Side-chain edits in a nanobody against a TfoX C-terminal domain-containing protein

The target is a TfoX C-terminal domain-containing protein: MGELCKLHNIGNKLETQLNEVGIETVEQLKRIGSKQAWLDIKAIDNSACINRLCAIEGAIQGIRWHSLSNEIKSELREFYNTVK

The starting nanobody, numbered sequentially rather than by an antibody scheme: QVQLQESGGGLVQPGSSLRLSCAASGFIFEFALMAWVRQAPGKGPEWVSSINGYNGETWYATSVKGRFSISRDNPSKTLYLQMNSLRPEDSAVYYCANANAKLGDTDFKYRGQGTQVTVSS

The two are predicted to dock like this:
Amino acid sequence: MGELCKLHNIGNKLETQLNEVGIETVEQLKRIGSKQAWLDIKAIDNSACINRLCAIEGAIQGIRWHSLSNEIKSELREFYNTVK
Amino acid sequence: QVQLQESGGGLVQPGSSLRLSCAASGFIFEFALMAWVRQAPGKGPEWVSSINGYNGETWYATSVKGRFSISRDNPSKTLYLQMNSLRPEDSAVYYCANANAKLGDTDFKYRGQGTQVTVSS
């Protein structure tokens, strides 16, 4: 039903979690960015994994997560390992 | 244990400049959406400006656009607000905040105790 499900990579569960942390629109998601959005989700769901982080970043860029550049994937992995 | 400490306020004349600083700790500053919010006596809080951790993009309330500039220094975990061409209506307590994603929101996760800015002739 929400705006975020229209993006690549964002299904019903991920949209629900984004809504729970106050992110309801594409503009809000792009404003906060993938790393902070994922951190907010991690705070309410400790099982949040790197795939969810990649899904959010792909959604922001308007592409499927498997199409993220190797540079971006490495940056996200480094972030994930630092904060996991 | 999130801590936000504002500084740099003062009493200045109209047309003057001030630079506010906010020292942050207890959260991952580099990725956080940060904001300045102000509250004048007898008024509710007013969002002033935000800057994200994603790409450094900035946003401003129409009342300050063109006069104020928000910036951040991630290595020192410090948020800044450069205020130019100050007006008496800018007089307020200015708060640094770890902002929510909704632009213009004044209901923040964390904010500091504030720094007073008084613009008076």

All structures and outcomes here are computed, so they are plausible predictions that no measurement has checked.

The first variant changes the binder's F to I at position 31, in CDR1, and L to D at position 103, in CDR3. The starting design has no reliable placement on the target, so its residues have no known contacts. The pair is computed to be unfavorable, and the start remains the working design. An aromatic ring is lost and a charge is added, but neither can be singled out.

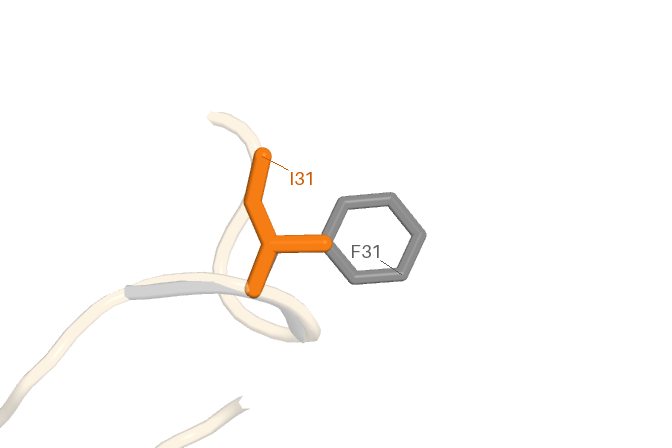
F to I at binder position 31, with the old binder laid onto the new pose, the old side chain gray and the new one orange; target residues, otherwise blue, are too distant to appear. The close-ups each come from a single predicted structure, whose polar contacts are dashed; the text counts only contacts that most of the models share.

Next comes Y to L at position 54, in CDR2, replacing a ring and its hydroxyl with a branched hydrocarbon. The modelled interface deteriorates, and the binder still has no settled position.

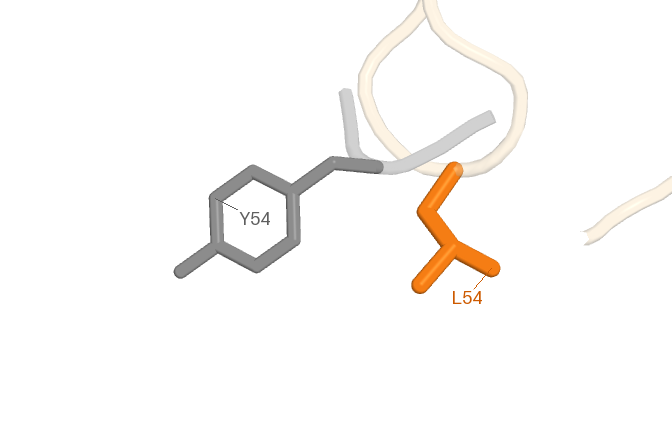
Y to L at binder position 54, with no target residue near enough to draw.

Y to I at position 54 moves the branch closer to the backbone. This too is computed to be unfavorable. Neither aliphatic residue stands in for tyrosine, though there are no dependable contacts to say why.

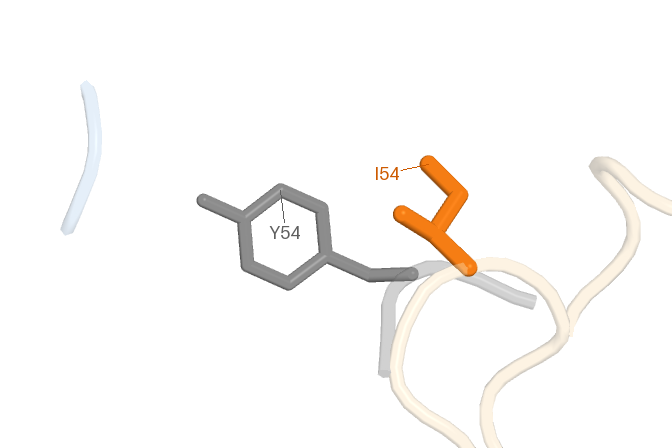
Y to I at binder position 54, with no target residue in range.

In CDR3, K to L at position 102 removes a positive charge. The modelled interface deteriorates, and the added hydrophobic surface does not fix the binder in place.

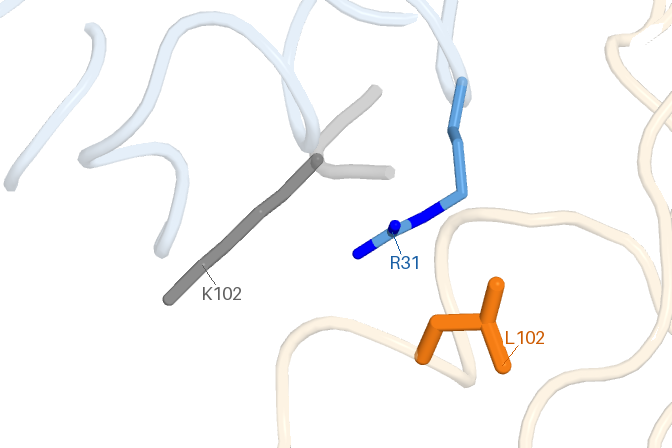
K to L at binder position 102, overlaid in the new pose beside target R31.

Another variant introduces two tyrosines, F to Y at position 31 and K to Y at position 102. Together they are computed to be unfavorable. The placement stays uncertain, so neither ring can be assigned a partner.

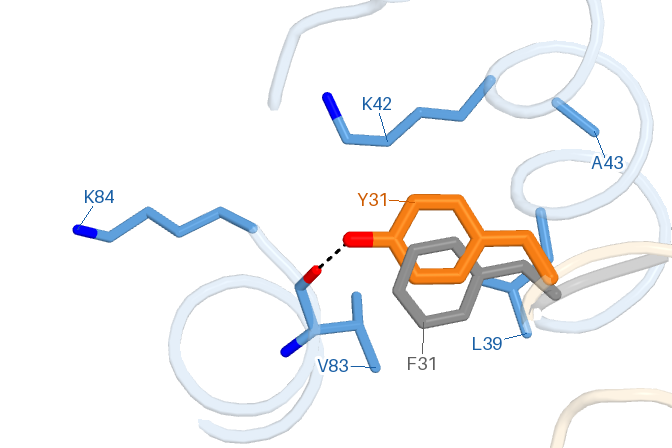
F to Y at binder position 31, overlaid in the new pose with target L39, K42, A43, V83 and K84.

L to V at position 33 shortens a hydrophobic CDR1 side chain by one carbon. The modelled interface deteriorates, for reasons the unsettled structure cannot show.

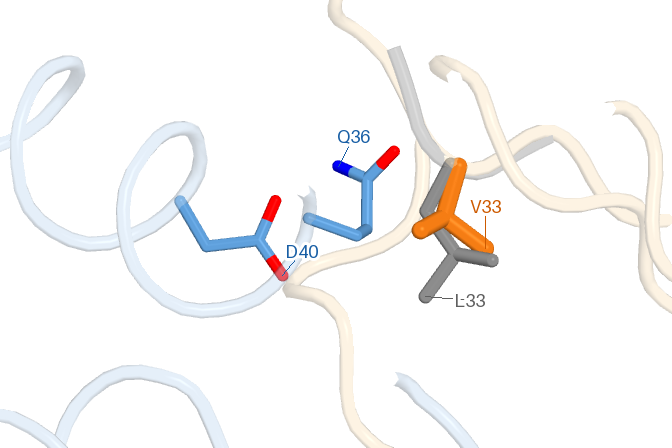
L to V at binder position 33, overlaid in the new pose with target Q36 and D40.

N to E at position 52 puts an acid in CDR2, while L to Y at position 103 puts a ring in CDR3. The combination is computed to be unfavorable and yields no trustworthy contacts.

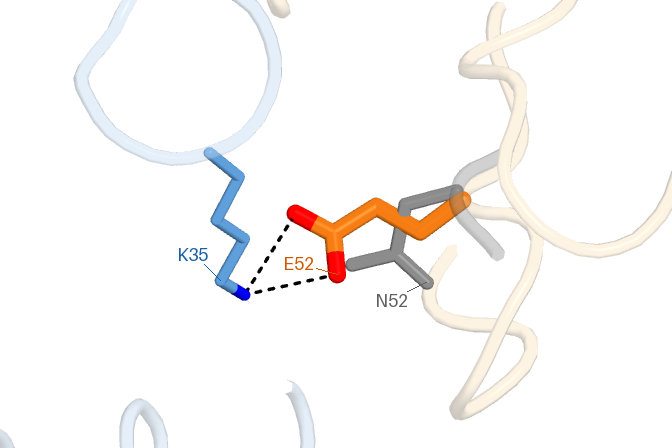
N to E at binder position 52, overlaid in the new pose with target K35.

Near the end of CDR3, K to L at position 109 exchanges a charged side chain for a nonpolar one. The modelled interface deteriorates, with the binder's location still unresolved.

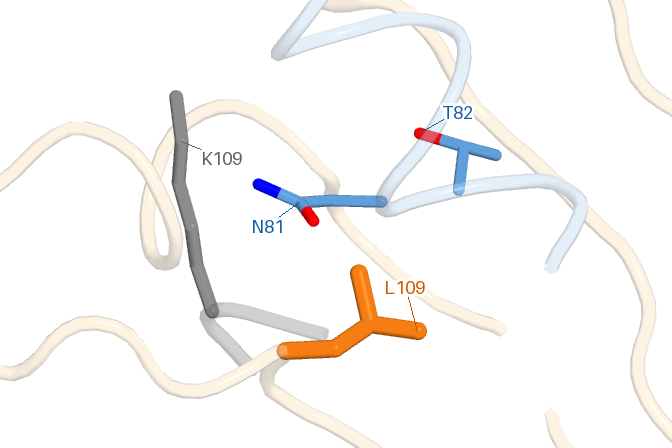
K to L at binder position 109, overlaid in the new pose with target N81 and T82.

The next variant combines I to Y at position 28, in CDR1, with the charge reversal K to D at position 109. The result is computed to be unfavorable. Either edit, or both, could be responsible.

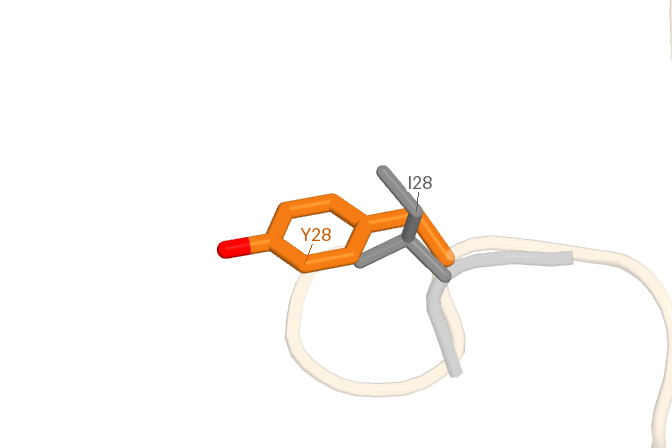
I to Y at binder position 28, with no target residue close by.

F to N at position 31 and A to K at position 32 make adjacent CDR1 residues polar. The modelled interface deteriorates. Lost hydrophobic surface is a possible cause, but no reliable structure supports that reading.

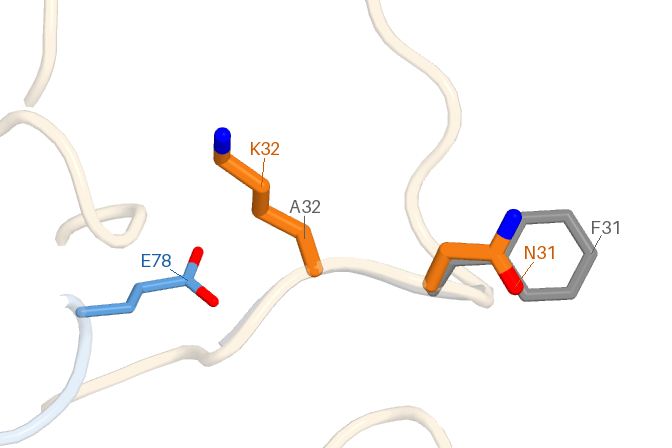
F to N at binder position 31 and A to K at position 32, overlaid in the new pose with target E78.

N to W at position 52 replaces a small amide with the largest side chain. The edit is computed to be unfavorable, and the extra bulk brings no clear docking arrangement.

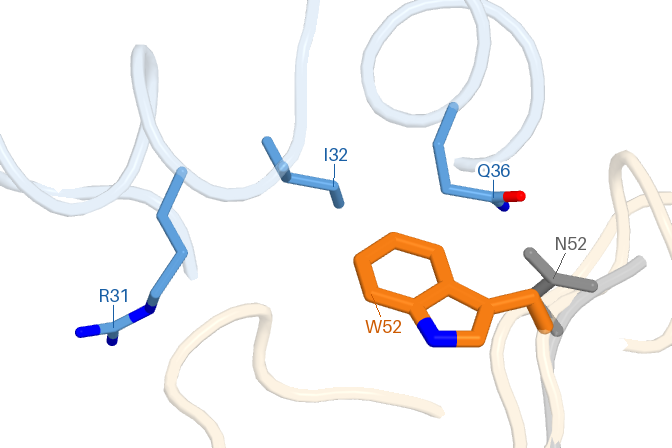
N to W at binder position 52, overlaid in the new pose with target R31, I32 and Q36.

Two CDR3 side chains shrink with L to V at position 103 and K to S at position 109. The modelled interface deteriorates, again without contacts to explain it.

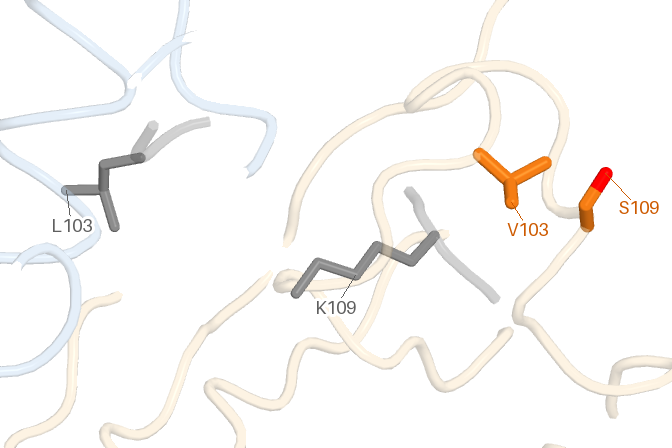
L to V at binder position 103 and K to S at position 109, with no target residue near enough to show.

In CDR2, Y to W at position 54 and W to Y at position 59 make two aromatic residues trade places. The exchange is computed to be unfavorable and leaves the placement in doubt. The working design is still the starting sequence.

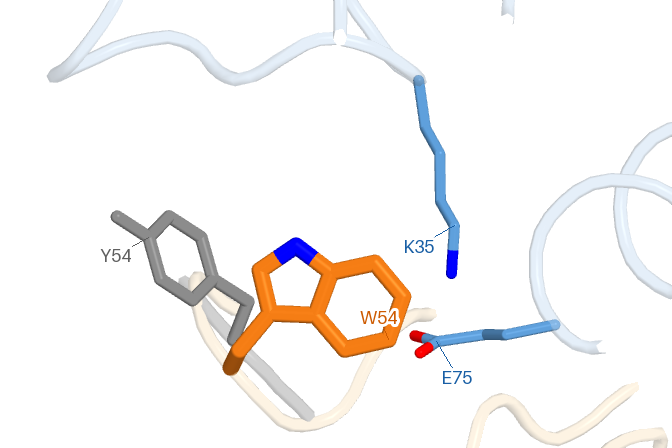
Y to W at binder position 54, overlaid in the new pose with target K35 and E75.

F to Y at position 31, now alone, adds a single hydroxyl. The modelled interface improves, and this variant becomes the working design. The binder takes a defined position, with its Y31 lying against target K35, L39 and F79. A ring suits the leucine, the phenylalanine and the hydrocarbon stem of the lysine, and the hydroxyl may be comfortable at the polar edge of that patch. It forms no predicted hydrogen bond to the target, however, so the contacts do not fully explain its advantage over phenylalanine. The earlier double-tyrosine variant differs only by K to Y at position 102, which marks that edit as the liability there.

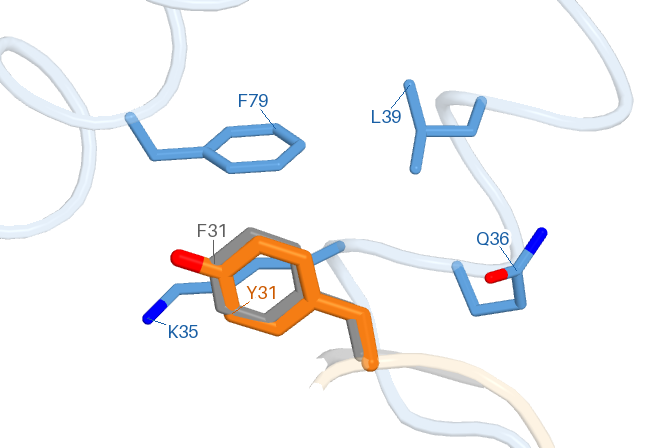
F to Y at binder position 31, among target K35, Q36, L39 and F79.

On this background come I to V at position 28 and Y to P at position 54. Binder I28 rests on target L39 and V83, and binder Y54 on target G33 and I60. The pair is computed to be strongly unfavorable and is dropped. The binder loses its defined position. Both edits remove packing surface, and proline may also distort CDR2, but their shares cannot be separated.

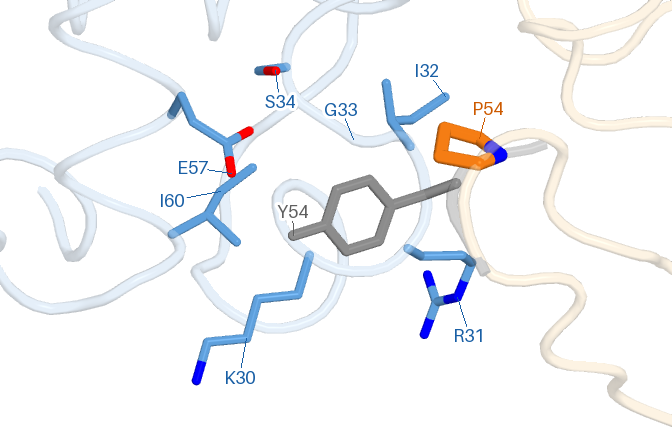
Y to P at binder position 54, laid onto the earlier pose near target residues including G33, E57 and I60.

Y to R at position 54 replaces the ring that meets target G33 and I60 with a long, positively charged side chain. The modelled interface deteriorates sharply, and the working design keeps its tyrosine. No reliable placement survives, even though acidic target E57 lies near the original site. Glycine leaves its backbone exposed, and a broad ring probably covers that surface better than a flexible arginine does.

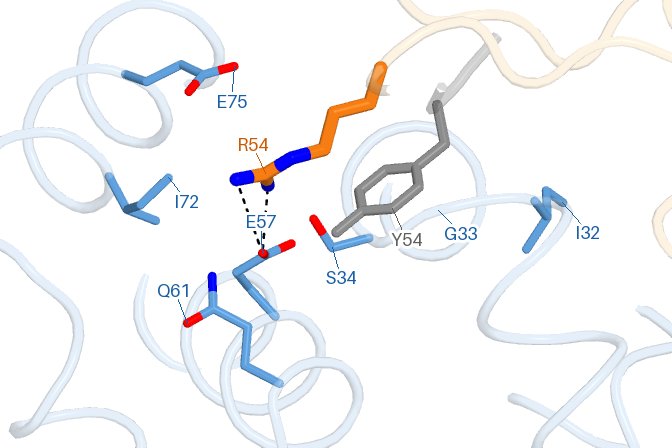
Y to R at binder position 54, with target residues including G33, S34, E57 and Q61.

The next edits are L to W at position 33 and A to W at position 101. Binder L33 touches target R31 and I32, while binder A101 touches target Q28 and I32 and hydrogen-bonds through its backbone to target R31. The variant is computed to be highly unfavorable, and neither edit is kept. The binder can no longer be placed with confidence. Both positions face the same short stretch of helix, which probably has no room for two tryptophans.

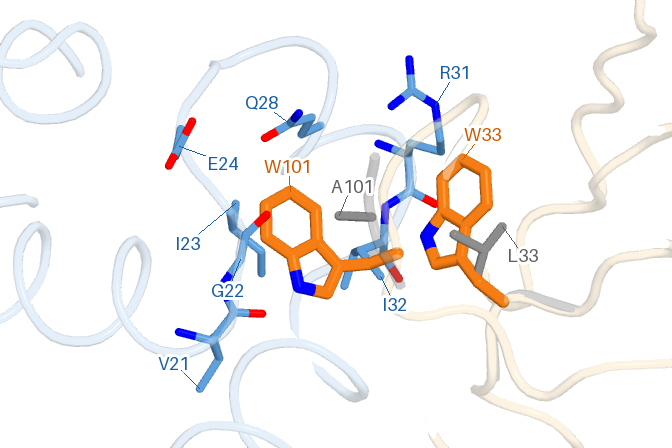
L to W at binder position 33 and A to W at position 101, laid onto the earlier pose near target residues including I23, Q28, R31 and I32.

I to Y at position 28 is then paired with A to P at position 101. The isoleucine contacts target L39 and V83, and the alanine sits against target Q28 and I32, with its backbone bonded to target R31. The modelled interface improves greatly, and both edits join Y31 in the working design. Binder Y28 keeps the same two partners, perhaps covering them more fully. Binder P101 meets target I23 and Q28 and retains the backbone bond to R31, presumably through its carbonyl, since proline has no amide hydrogen. Its compact ring may stiffen CDR3 in a useful shape. The gain comes even though binder positions 33 and 101 both lose contact with target I32, and it cannot be credited to either edit alone.

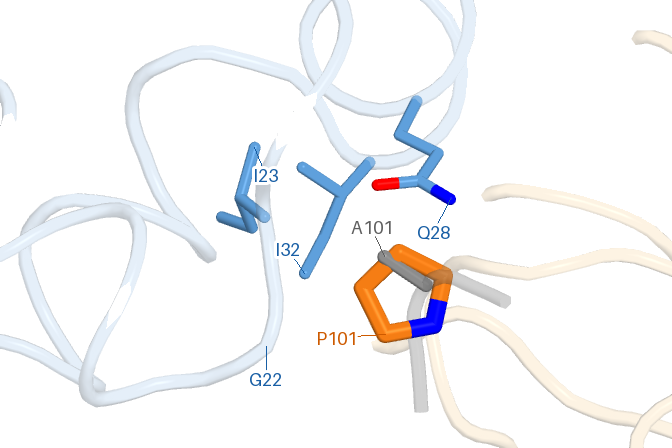
A to P at binder position 101, with target G22, I23, Q28 and I32.

Another variant makes A to Q at position 32 and Y to W at position 54. In the working design, binder A32 only grazes target Q36, while binder Y54 lies against target G33, E57 and I60 and hydrogen-bonds to E57. The pair is computed to be favorable, and both edits are kept. Binder Q32 presses against target Q36 and hydrogen-bonds to it through both backbone and side chain. Binder W54 gives up target E57 and I60, stays on G33, and hydrogen-bonds to the backbone of target K30 and R31. The new polar contacts plausibly outweigh those lost, though either edit could supply the gain. Tryptophan at 54 was also part of an unfavorable variant, so its companion edits and background appear to matter.

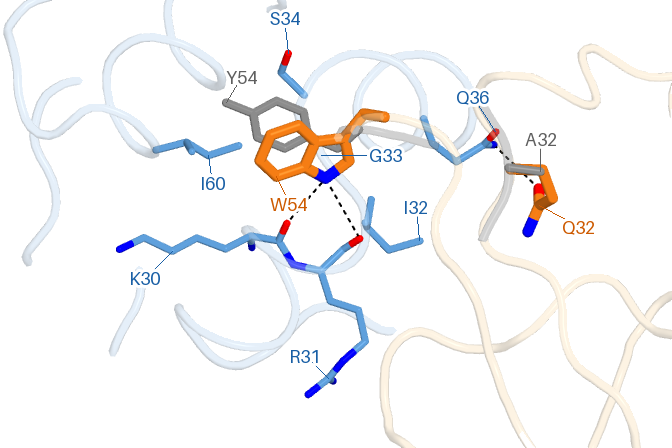
A to Q at binder position 32 and Y to W at position 54, with target residues including K30, R31, G33 and Q36.

This last working design is the best of the series, differing from the start by Y28, Y31, Q32, W54 and P101. It is computed to be far more favorable than the start, although its interface is predicted with only moderate confidence.

Its sequence: QVQLQESGGGLVQPGSSLRLSCAASGFYFEYQLMAWVRQAPGKGPEWVSSINGWNGETWYATSVKGRFSISRDNPSKTLYLQMNSLRPEDSAVYYCANANPKLGDTDFKYRGQGTQVTVSS

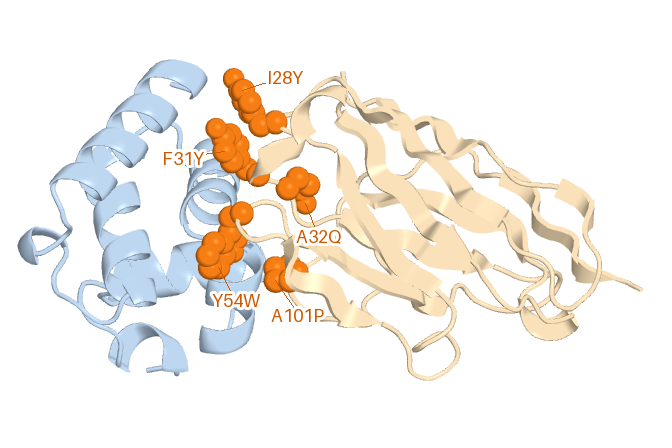
The whole final complex, with the target pale blue, the binder pale orange and the side chains that differ from the start as orange spheres.

The predictions favor a binder that covers the target's hydrophobic patch at L39, F79 and V83 with aromatic rings. Tyrosines at binder positions 28 and 31 do this, and Y31 is the only retained edit whose benefit is shown in isolation. Beside them, glutamine at binder position 32 offers an amide to pair with target Q36. Binder position 54 appears to want a broad ring with a hydrogen-bond donor, able to lie over target G33 and reach nearby polar groups.

Target R31 is the other center of the modelled interface. Binder L33, W59 and L103 surround it with nonpolar surface, N52 and W54 hydrogen-bond to its backbone, and a compact proline at 101 bonds to it while fitting against target G22, I23 and Q28. The predictions weigh most heavily against arginine at binder position 54, proline there combined with valine at 28, and paired tryptophans at 33 and 101. With less structural support, they also favor keeping binder L33 and N52, avoiding aliphatic residues at 54, and leaving the lysines at 102 and 109 in place.